User: The target is a DUF6455 domain-containing protein from Rhodobacterales, and the binder is a nanobody.
Target sequence: MPIDFSVRPLGDPMHHFWLAQSMAKATGVDLVGAMQGGRIAQQDWADMITHCRGCAWAEGCAHWLDAQESGMADVPSDCVNAAVFTGLKT
Starting nanobody: QVQLQESGGGLVQAGGSLRLSCAKSGRTIDLHAMGWFRQAPGKEREFVAAIDLFDGITNYADSVKGRFTILRDKGMNTAYLQMNSLEPEDTAVYYCAAQYINGERDRLDVFWGQGTQVTVSS

This is the structural model for those sequences.
Amino acid sequence: MPIDFSVRPLGDPMHHFWLAQSMAKATGVDLVGAMQGGRIAQQDWADMITHCRGCAWAEGCAHWLDAQESGMADVPSDCVNAAVFTGLKT
Amino acid sequence: QVQLQESGGGLVQAGGSLRLSCAKSGRTIDLHAMGWFRQAPGKEREFVAAIDLFDGITNYADSVKGRFTILRDKGMNTAYLQMNSLEPEDTAVYYCAAQYINGERDRLDVFWGQGTQVTVSS
């Protein structure tokens, strides 16, 4: 369940920055191209990282990412940014 | 001082529909998600539905999938729960919850509403 209604710390900013970037890489999202093409602004990316810090699936996300060998995986539904990443692939 | 106020509960026959509303009032906060929980007498509170306020992704308890829909009112701090095909087992007090980003304490915090009764008779 990707949404967890518990009082808990936000995730570490640097860790979630790398989780979000790694998710883009693992799923074939070209973040640089999307930003240069106007599909996502810098503020939108910053908001995605902040949103990722609220994710209850952070350890699962890291383990899933460690298992990926190619940039062609489908975005896992447990990712709190899944809708945005999926939209950027098309 | 943020408050959540539920409305729309009541008595309905099995097979009927109800729409619950949850309005947030008070100071502006960075909402992460809103959701609905329910508690029947003598049972633990259980998750019903939630919506992520960043991207609109929803999730549902298996027991309500296909019958309940959570909606949000963009820009108005209100979430709704459309409940269709109601069954007597849906009888419970329904609570709204709002999860928000508390930057001062570097954590996610939750506000809870006081609850609204839904009773489904056969």
């Amino acid at each position: 369940m990707p949404i967890d209604f518990s009082v808990r710390p936000l995730g570490d900013p640097m860790h979630h920055f790398w989780l979000a970037q790694s998710m883009a890489k693992a799923t074939g999202v070209d973040l640089v191209g999307a930003m240069q093409g106007g599909r996502i602004a810098q503020q939108d990316w910053a908001d995605m990282i902040t949103h990722c810090r609220g994710c209850a699936w952070a350890e699962g996300c890291a383990h899933w990412l460690d298992a990926q060998e190619s940039g062609m995986a489908d975005v896992p539904s447990d990712c709190v940014n899944a809708a945005v990443f999926t939209g950027l692939k098309t | 001082q943020v408050q959540l106020q539920e409305s729309g509960g009541g008595l309905v026959q099995a097979g009927g529909s109800l729409r619950l509303s949850c309005a947030k009032s008070g100071r502006t906060i960075d909402l992460h998600a809103m959701g609905w929980f329910r508690q029947a007498p003598g049972k633990e509170r259980e998750f019903v539905a939630a919506i992520d306020l960043f991207d609109g992704i929803t999730n549902y308890a298996d027991s309500v999938k296909g019958r309940f829909t959570i909606l949000r009112d963009k820009g108005m701090n209100t979430a709704y729960l459309q409940m269709n095909s109601l069954e007597p087992e849906d009888t419970a007090v329904y609570y709204c919850a709002a999860q928000y980003i508390n930057g001062e304490r570097d954590r996610l915090d939750v506000f809870w509403g006081q609850g609204t009764q839904v009773t489904v008779s056969s």
All structures and outcomes discussed here are computed predictions, and none has been tested in the laboratory.

Residues are counted straight along each chain, not by an antibody numbering scheme. The first variant carries two substitutions in the nanobody: alanine 33 to tyrosine in CDR1 and glutamine 99 to histidine in CDR3. The starting design has no dependable predicted placement on the target, so I can't say what either old residue touches. Is this variant worse at binding than the working design, which for now is the starting one?

Advisor: Yes, it is predicted to be worse, so both substitutions are dropped. The variant has no dependable placement either, so no contact explains the result. Because the two changes came together, neither can be blamed alone.

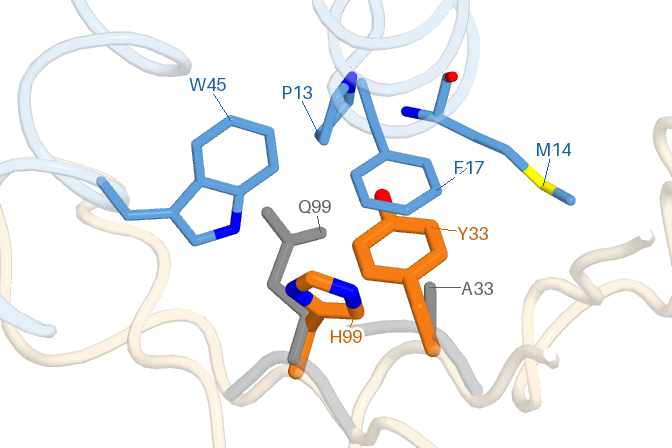
Alanine 33 to tyrosine and glutamine 99 to histidine, with the old side chains in gray, the new ones in orange and target residues Pro13, Met14, Phe17 and Trp45 in blue. These views use one predicted model apiece and draw its polar contacts as dashes; the discussion ignores those that don't recur across predictions.

User: Next, in CDR2, aspartate 55 to phenylalanine. This trades a small, negatively charged side chain for a large, greasy ring. The contacts of Asp55 are still unreadable. Is the substitution harmful or helpful to the complex with the target?

Advisor: Harmful, according to the prediction, and the starting design stays in place. Phe55 does not give a settled arrangement on the target, so the contacts leave the cause open.

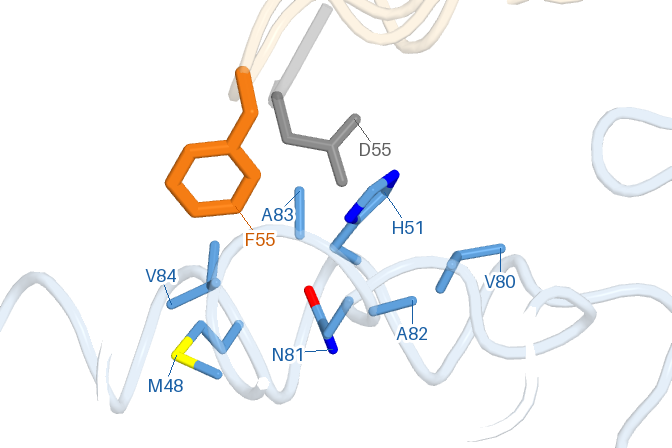
Aspartate 55 to phenylalanine, shown with target residues Met48, His51, Val80, Asn81, Ala82, Ala83 and Val84.

User: Now a subtle one in CDR3: leucine 108 to isoleucine. The two side chains have the same atoms, branched differently. What Leu108 touches is unknown. Report the expected binding outcome relative to the working design.

Advisor: Likely improved, so Ile108 is carried forward. Its contacts can now be read: its backbone hydrogen-bonds to the backbone of the target's Arg8, and its side chain lies against Arg8 and Leu10. A greasy side chain suits Leu10, but leucine is greasy too. With no earlier contacts to compare, why isoleucine does better remains unexplained.

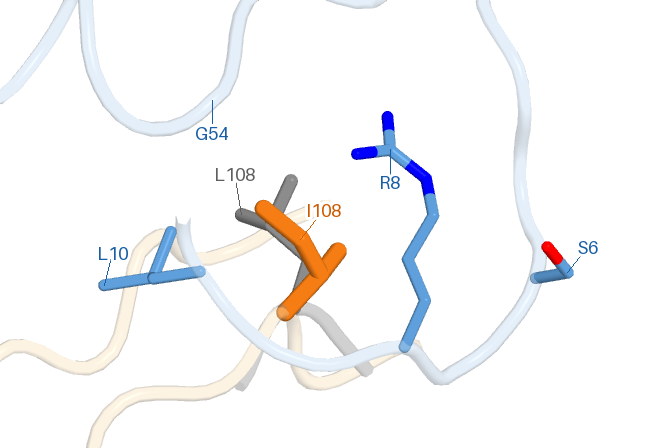
Leucine 108 to isoleucine, shown with target residues Ser6, Arg8, Leu10 and Gly54.

User: Staying at that position, take isoleucine 108 to arginine. Ile108 has the backbone bond to Arg8 and the greasy contact with Arg8 and Leu10. Statement: this substitution would impair recognition of the target. True?

Advisor: True, recognition is predicted to be impaired, and Ile108 stays. The arginine variant loses any reliable placement, so its own contacts can't be described. A likely reason is charge: the new side chain is positive, and the old one sat beside the target's positive Arg8.

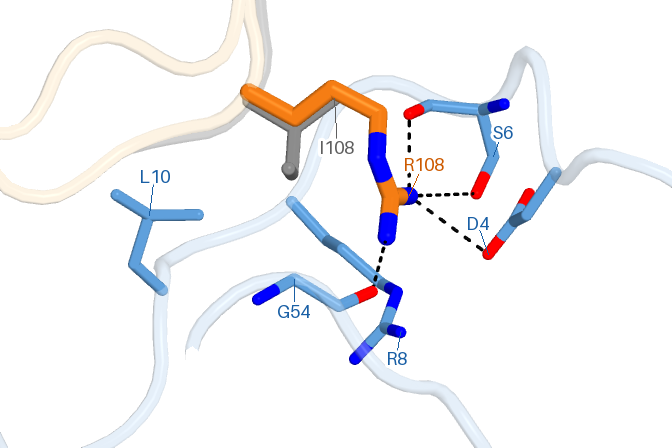
Isoleucine 108 to arginine, shown with target residues Asp4, Ser6, Arg8, Leu10 and Gly54.

User: Two residues earlier in CDR3, aspartate 106 to glutamine. Asp106 forms a salt bridge with the target's Arg53, and its backbone hydrogen-bonds to the backbone of Leu10. Is this variant worse at binding than the working design?

Advisor: No, it is predicted to be better, and Gln106 joins the working design. The backbone bond to Leu10 remains, while a hydrogen bond to Arg53 replaces the salt bridge. Elsewhere, Phe54 of the nanobody loses its contact with Val84, and Ile101 loses His51. On paper that is a net loss, so the contacts don't explain the gain. They do show that glutamine, though uncharged, can still pair with Arg53.

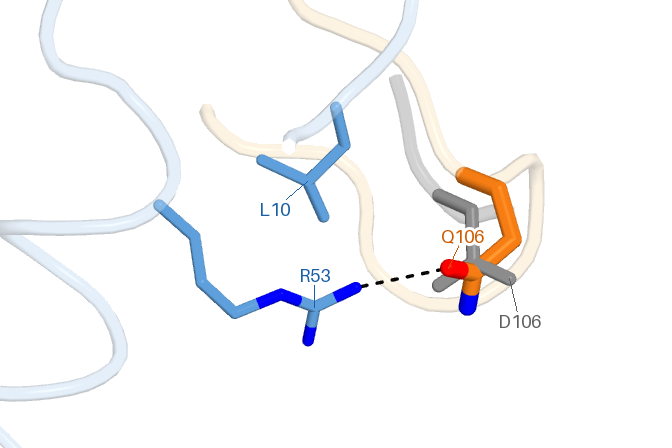
Aspartate 106 to glutamine, shown with target residues Leu10 and Arg53.

User: Over to CDR2, with phenylalanine 54 to tryptophan. Phe54 rests against the target's Asp47, Met48 and His51. Is the larger aromatic ring harmful or helpful to the complex?

Advisor: Harmful in this background, by the prediction, so Phe54 is kept. The tryptophan variant has no settled placement. One possible reason is size: the wider ring may not fit while the surrounding residues are as they are.

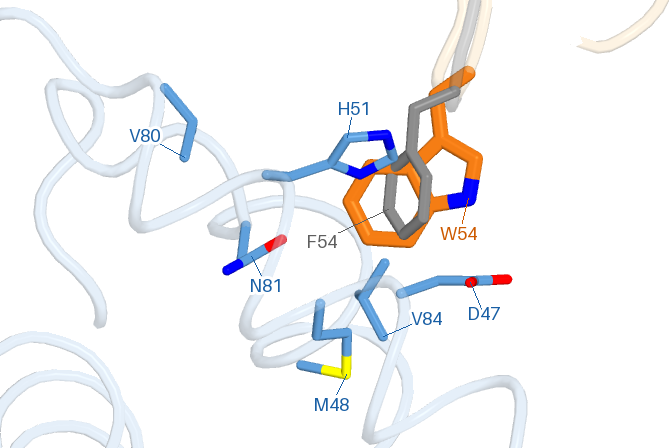
Phenylalanine 54 to tryptophan, shown with target residues Asp47, Met48, His51, Val80, Asn81 and Val84.

User: Then try phenylalanine 54 to tyrosine, which keeps the ring size and adds a hydroxyl group. The old contacts are the same: Asp47, Met48 and His51. Report the expected binding outcome relative to the working design.

Advisor: Likely impaired, so Phe54 remains. Again the placement becomes unreliable, and no contact can be read for Tyr54. The only chemical difference is the polar hydroxyl, which may sit poorly where phenylalanine made greasy contact, but that is a guess.

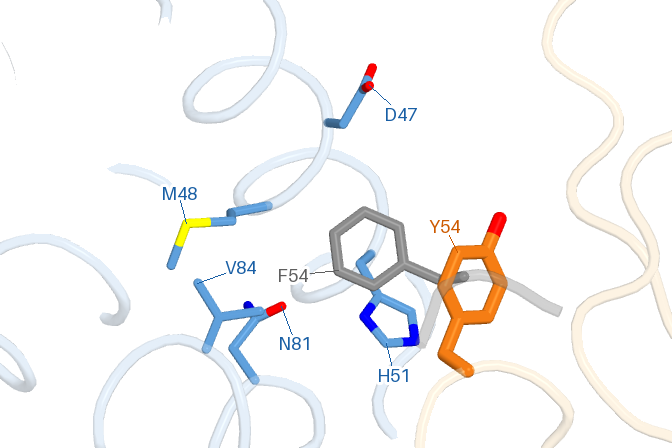
Phenylalanine 54 to tyrosine, shown with target residues Asp47, Met48, His51, Asn81 and Val84.

User: The next variant has two CDR3 substitutions: glycine 103 to proline and isoleucine 108 to glutamine. Gly103 only brushes Leu10, while Ile108 has its backbone bond to Arg8 and its contacts with Arg8 and Leu10. Statement: this pair would impair recognition of the target. True?

Advisor: True, and the predicted impairment is large. Neither substitution is kept. The variant has no dependable placement to inspect. Proline stiffens a loop where glycine allows freedom, and glutamine replaces a greasy side chain with a polar one. Either could contribute, but the pair doesn't show which matters.

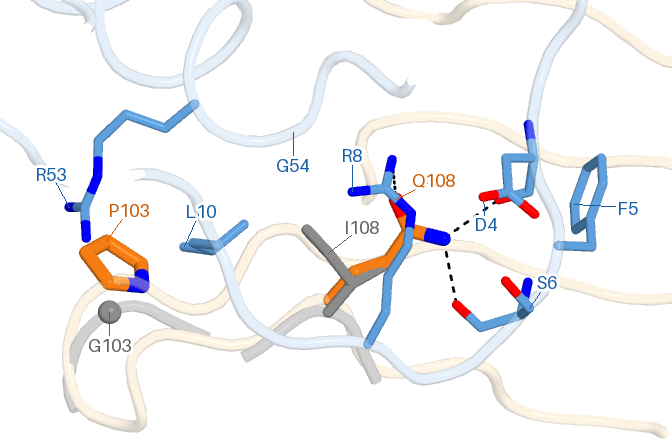
Glycine 103 to proline and isoleucine 108 to glutamine, shown with target residues Asp4, Phe5, Ser6, Arg8, Leu10, Arg53 and Gly54.

User: What about a substitution that stays greasy, isoleucine 108 to methionine? The old residue's contacts are still Arg8, by backbone and side chain, and Leu10. Is this variant worse at binding than the working design?

Advisor: Yes, it is predicted to be worse, and Ile108 stays. Met108 keeps all those contacts and adds Gly54. Nearby, His32 gains His51 and Arg107 gains Pro9, while Ile101 loses Thr50 and Val110 loses Val7. More contact at one position therefore doesn't guarantee a better complex. Methionine's longer, more flexible side chain may fit less neatly than compact isoleucine.

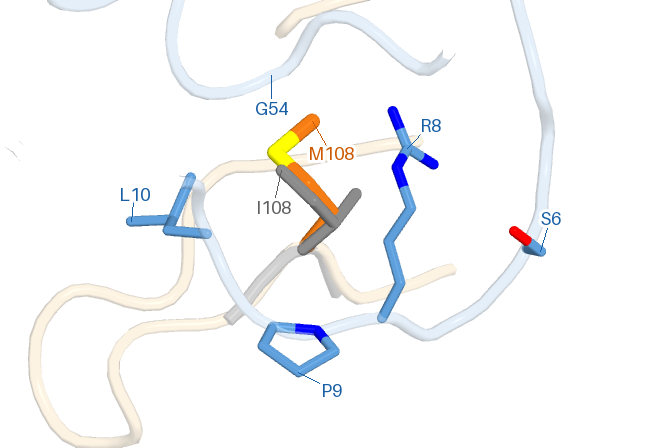
Isoleucine 108 to methionine, shown with target residues Ser6, Arg8, Pro9, Leu10 and Gly54.

User: Another double: histidine 32 to serine in CDR1 and aspartate 55 to glycine in CDR2. His32 makes slight contact with Thr50, and Asp55 makes slight contact with His51, Val80 and Ala83. Is the pair harmful or helpful to the complex?

Advisor: Helpful, by the prediction, and both substitutions are carried forward. Ser32 now lightly meets His51, and Gly55 keeps only a faint contact with Ala83. The gains are elsewhere on the nanobody: Phe47 and Asn59 reach the target's Met1, and Ala50 reaches Ile3. Trimming two side chains that did little may let the nanobody settle closer, though the separate effects are unknown.

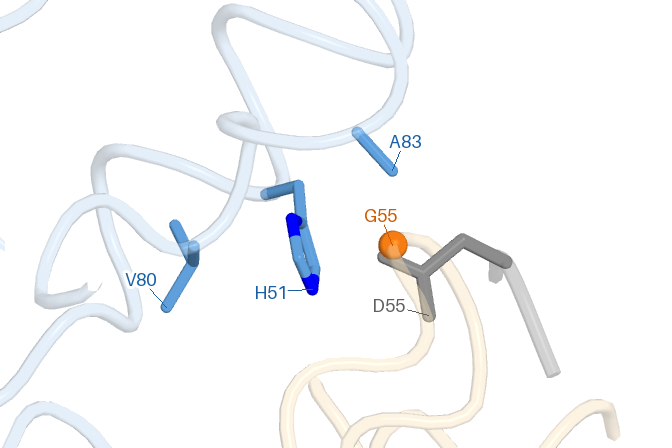
Aspartate 55 to glycine, shown with target residues His51, Val80 and Ala83.

User: Asn59, in CDR2, now lies against Met1. Consider asparagine 59 to arginine, which is longer and positively charged. Report the expected binding outcome relative to the working design.

Advisor: Likely improved, so Arg59 is adopted. It keeps the contact with Met1, and its side chain also hydrogen-bonds to the backbone of Ser77 and forms a salt bridge with Asp78. The probable reason is opposite charge: arginine is long enough to reach a negative residue that asparagine did not engage.

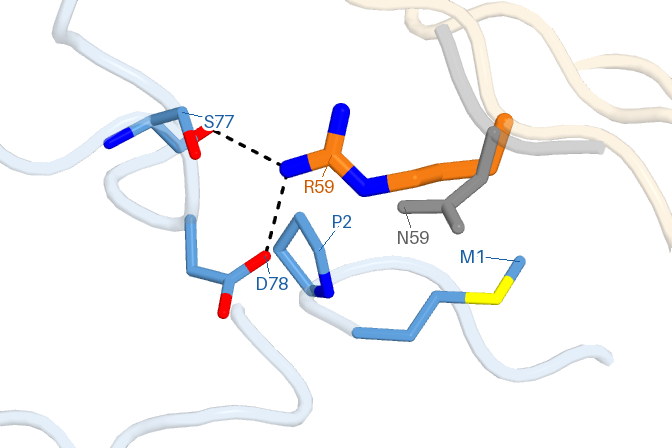
Asparagine 59 to arginine, shown with target residues Met1, Pro2, Ser77 and Asp78.

User: Back to CDR3, with isoleucine 101 to valine, a trim of a single carbon. Ile101 sits against Leu10 and His51. Statement: this substitution would impair recognition of the target. True?

Advisor: True, recognition is predicted to be impaired, and Ile101 is retained. Val101 still meets Leu10 but no longer His51, which fits its shorter side chain. The side chain of Gln99 also loses a hydrogen bond to the backbone of Asp4.

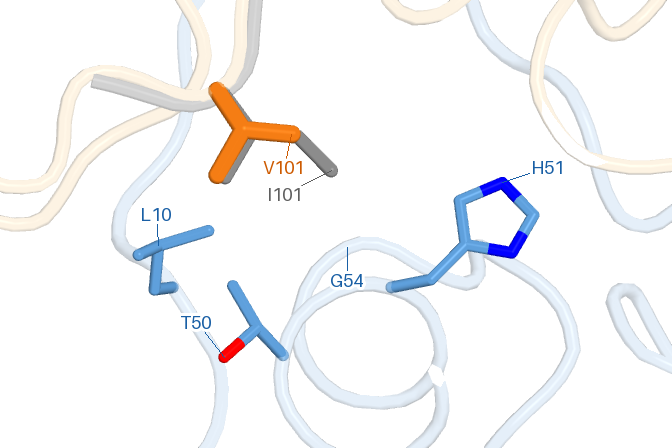
Isoleucine 101 to valine, shown with target residues Leu10, Thr50, His51 and Gly54.

User: Position 108 again, this time isoleucine 108 to lysine. Ile108 still has its backbone bond to Arg8 and its contacts with Arg8 and Leu10. Is this variant worse at binding than the working design?

Advisor: Yes, and by a wide margin in the prediction, so Ile108 stays. Lys108 actually gains polar contacts: a salt bridge with Asp4 and a side-chain hydrogen bond to the backbone of Gly54. It keeps the backbone bond to Arg8, but loses Leu10 and brings its positive charge close to that of Arg8. This repulsion probably outweighs the new bonds.

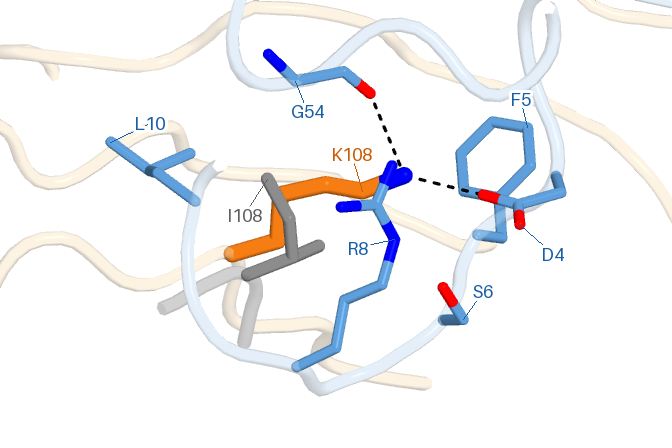
Isoleucine 108 to lysine, shown with target residues Asp4, Phe5, Ser6, Arg8, Leu10 and Gly54.

User: Let's revisit phenylalanine 54 to tryptophan, now that the working design has Ser32, Gly55 and Arg59. Phe54 currently touches Asp47, Met48, His51 and Val84. Is the substitution harmful or helpful to the complex here?

Advisor: Helpful this time, by the prediction, and Trp54 is carried forward. It keeps Asp47, Met48 and His51, exchanges Val84 for Val80, and hydrogen-bonds to Asn81, which phenylalanine's side chain cannot do. Ile57 also gains Pro2, while Gln99 loses its bond to Asp4. The same substitution looked harmful earlier, so the background matters. Glycine at the neighboring position 55 may leave more room, but the contacts don't prove it.

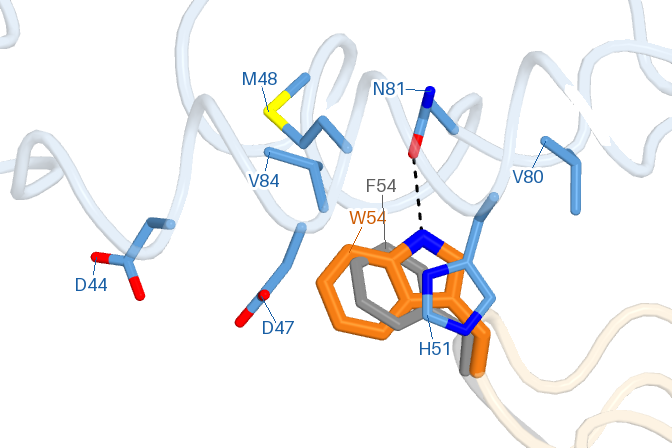
Phenylalanine 54 to tryptophan in the later background, shown with target residues Asp44, Asp47, Met48, His51, Val80, Asn81 and Val84.

User: In CDR3, alanine 98 to valine adds a little bulk. Ala98 makes only faint contact with Phe5. Report the expected binding outcome relative to the working design.

Advisor: Likely impaired, so Ala98 stays. Val98 touches Phe5 just as faintly, but its surroundings shift. Gln99 gains a hydrogen bond to the backbone of Phe5, Ile101 gains Thr50 and Arg107 gains Pro9. In exchange, Ala50 loses Ile3, and Ile57 loses both Pro2 and Val80. The extra bulk probably disturbs how CDR2 sits.

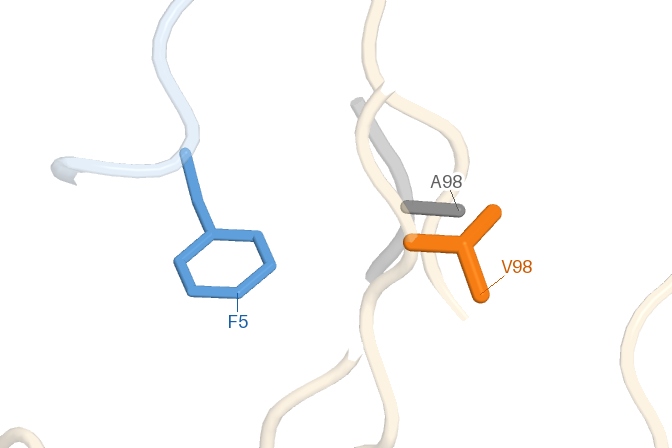
Alanine 98 to valine, shown with target residue Phe5.

User: And alanine 98 to phenylalanine, a much larger step from the same faint contact with Phe5? Statement: this substitution would impair recognition of the target. True?

Advisor: True, recognition is predicted to be impaired, and Ala98 is kept. Phe98 makes no lasting contact with the target, so its ring does not pair with Phe5. Ile101 again gains Thr50 and Arg107 gains Pro9, while the same three CDR2 contacts with Ile3, Pro2 and Val80 disappear. Crowding is again the likely reason.

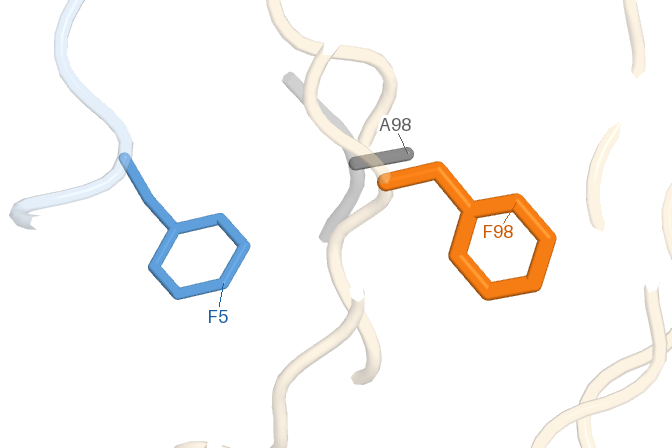
Alanine 98 to phenylalanine, shown with target residue Phe5.

User: Which design comes out best overall, and what does this target want from a binder?

Advisor: The best is the working design as it stood after tryptophan 54 was adopted. It is predicted to be far better than the start, with a dependable placement, and it carries Ser32, Trp54, Gly55, Arg59, Gln106 and Ile108.
Final nanobody: QVQLQESGGGLVQAGGSLRLSCAKSGRTIDLSAMGWFRQAPGKEREFVAAIDLWGGITRYADSVKGRFTILRDKGMNTAYLQMNSLEPEDTAVYYCAAQYINGERQRIDVFWGQGTQVTVSS

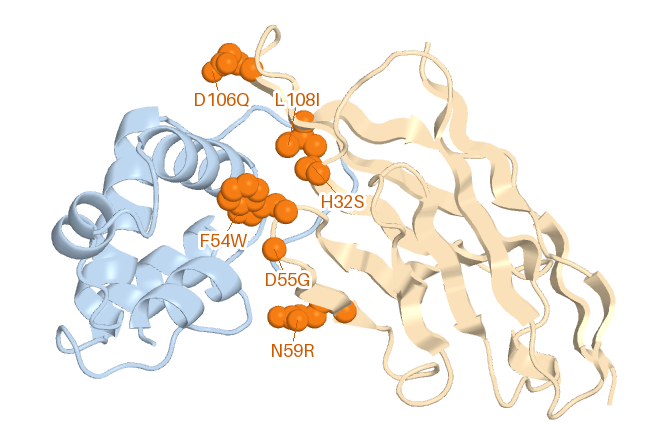
The whole final complex, with the target in pale blue, the nanobody in pale orange and the side chains that differ from the start as orange spheres.

The predictions favor a greasy center with polar bonds around it. In CDR3, position 108 wants compact, greasy isoleucine against Arg8 and Leu10. Leucine and methionine fare worse, and the positive charges of arginine and lysine are best avoided there. Glutamine also fails, though only alongside proline 103. Position 101 wants the full length of isoleucine to reach Leu10 and His51, and position 106 favors glutamine, which bonds to Arg53. Position 98 should stay as small as alanine.

In CDR2, position 54 wants a large aromatic residue against Met48 and His51. Tryptophan is preferred there, but only in the later background. Position 59 wants arginine, to pair with Asp78. Position 55 seems to want something small: phenylalanine fails, and glycine succeeds, though only together with serine 32.

The target's Phe5 is held by Ala33, Phe37, Ala50, Ala97, Gln99 and Val110, while Phe47 covers Met1. Changing positions 33 and 99 together is predicted to hurt, but neither was tested alone. Finally, counting contacts is a poor guide: lysine 108 gains bonds and fares far worse, while glutamine 106 gives up a salt bridge and fares better.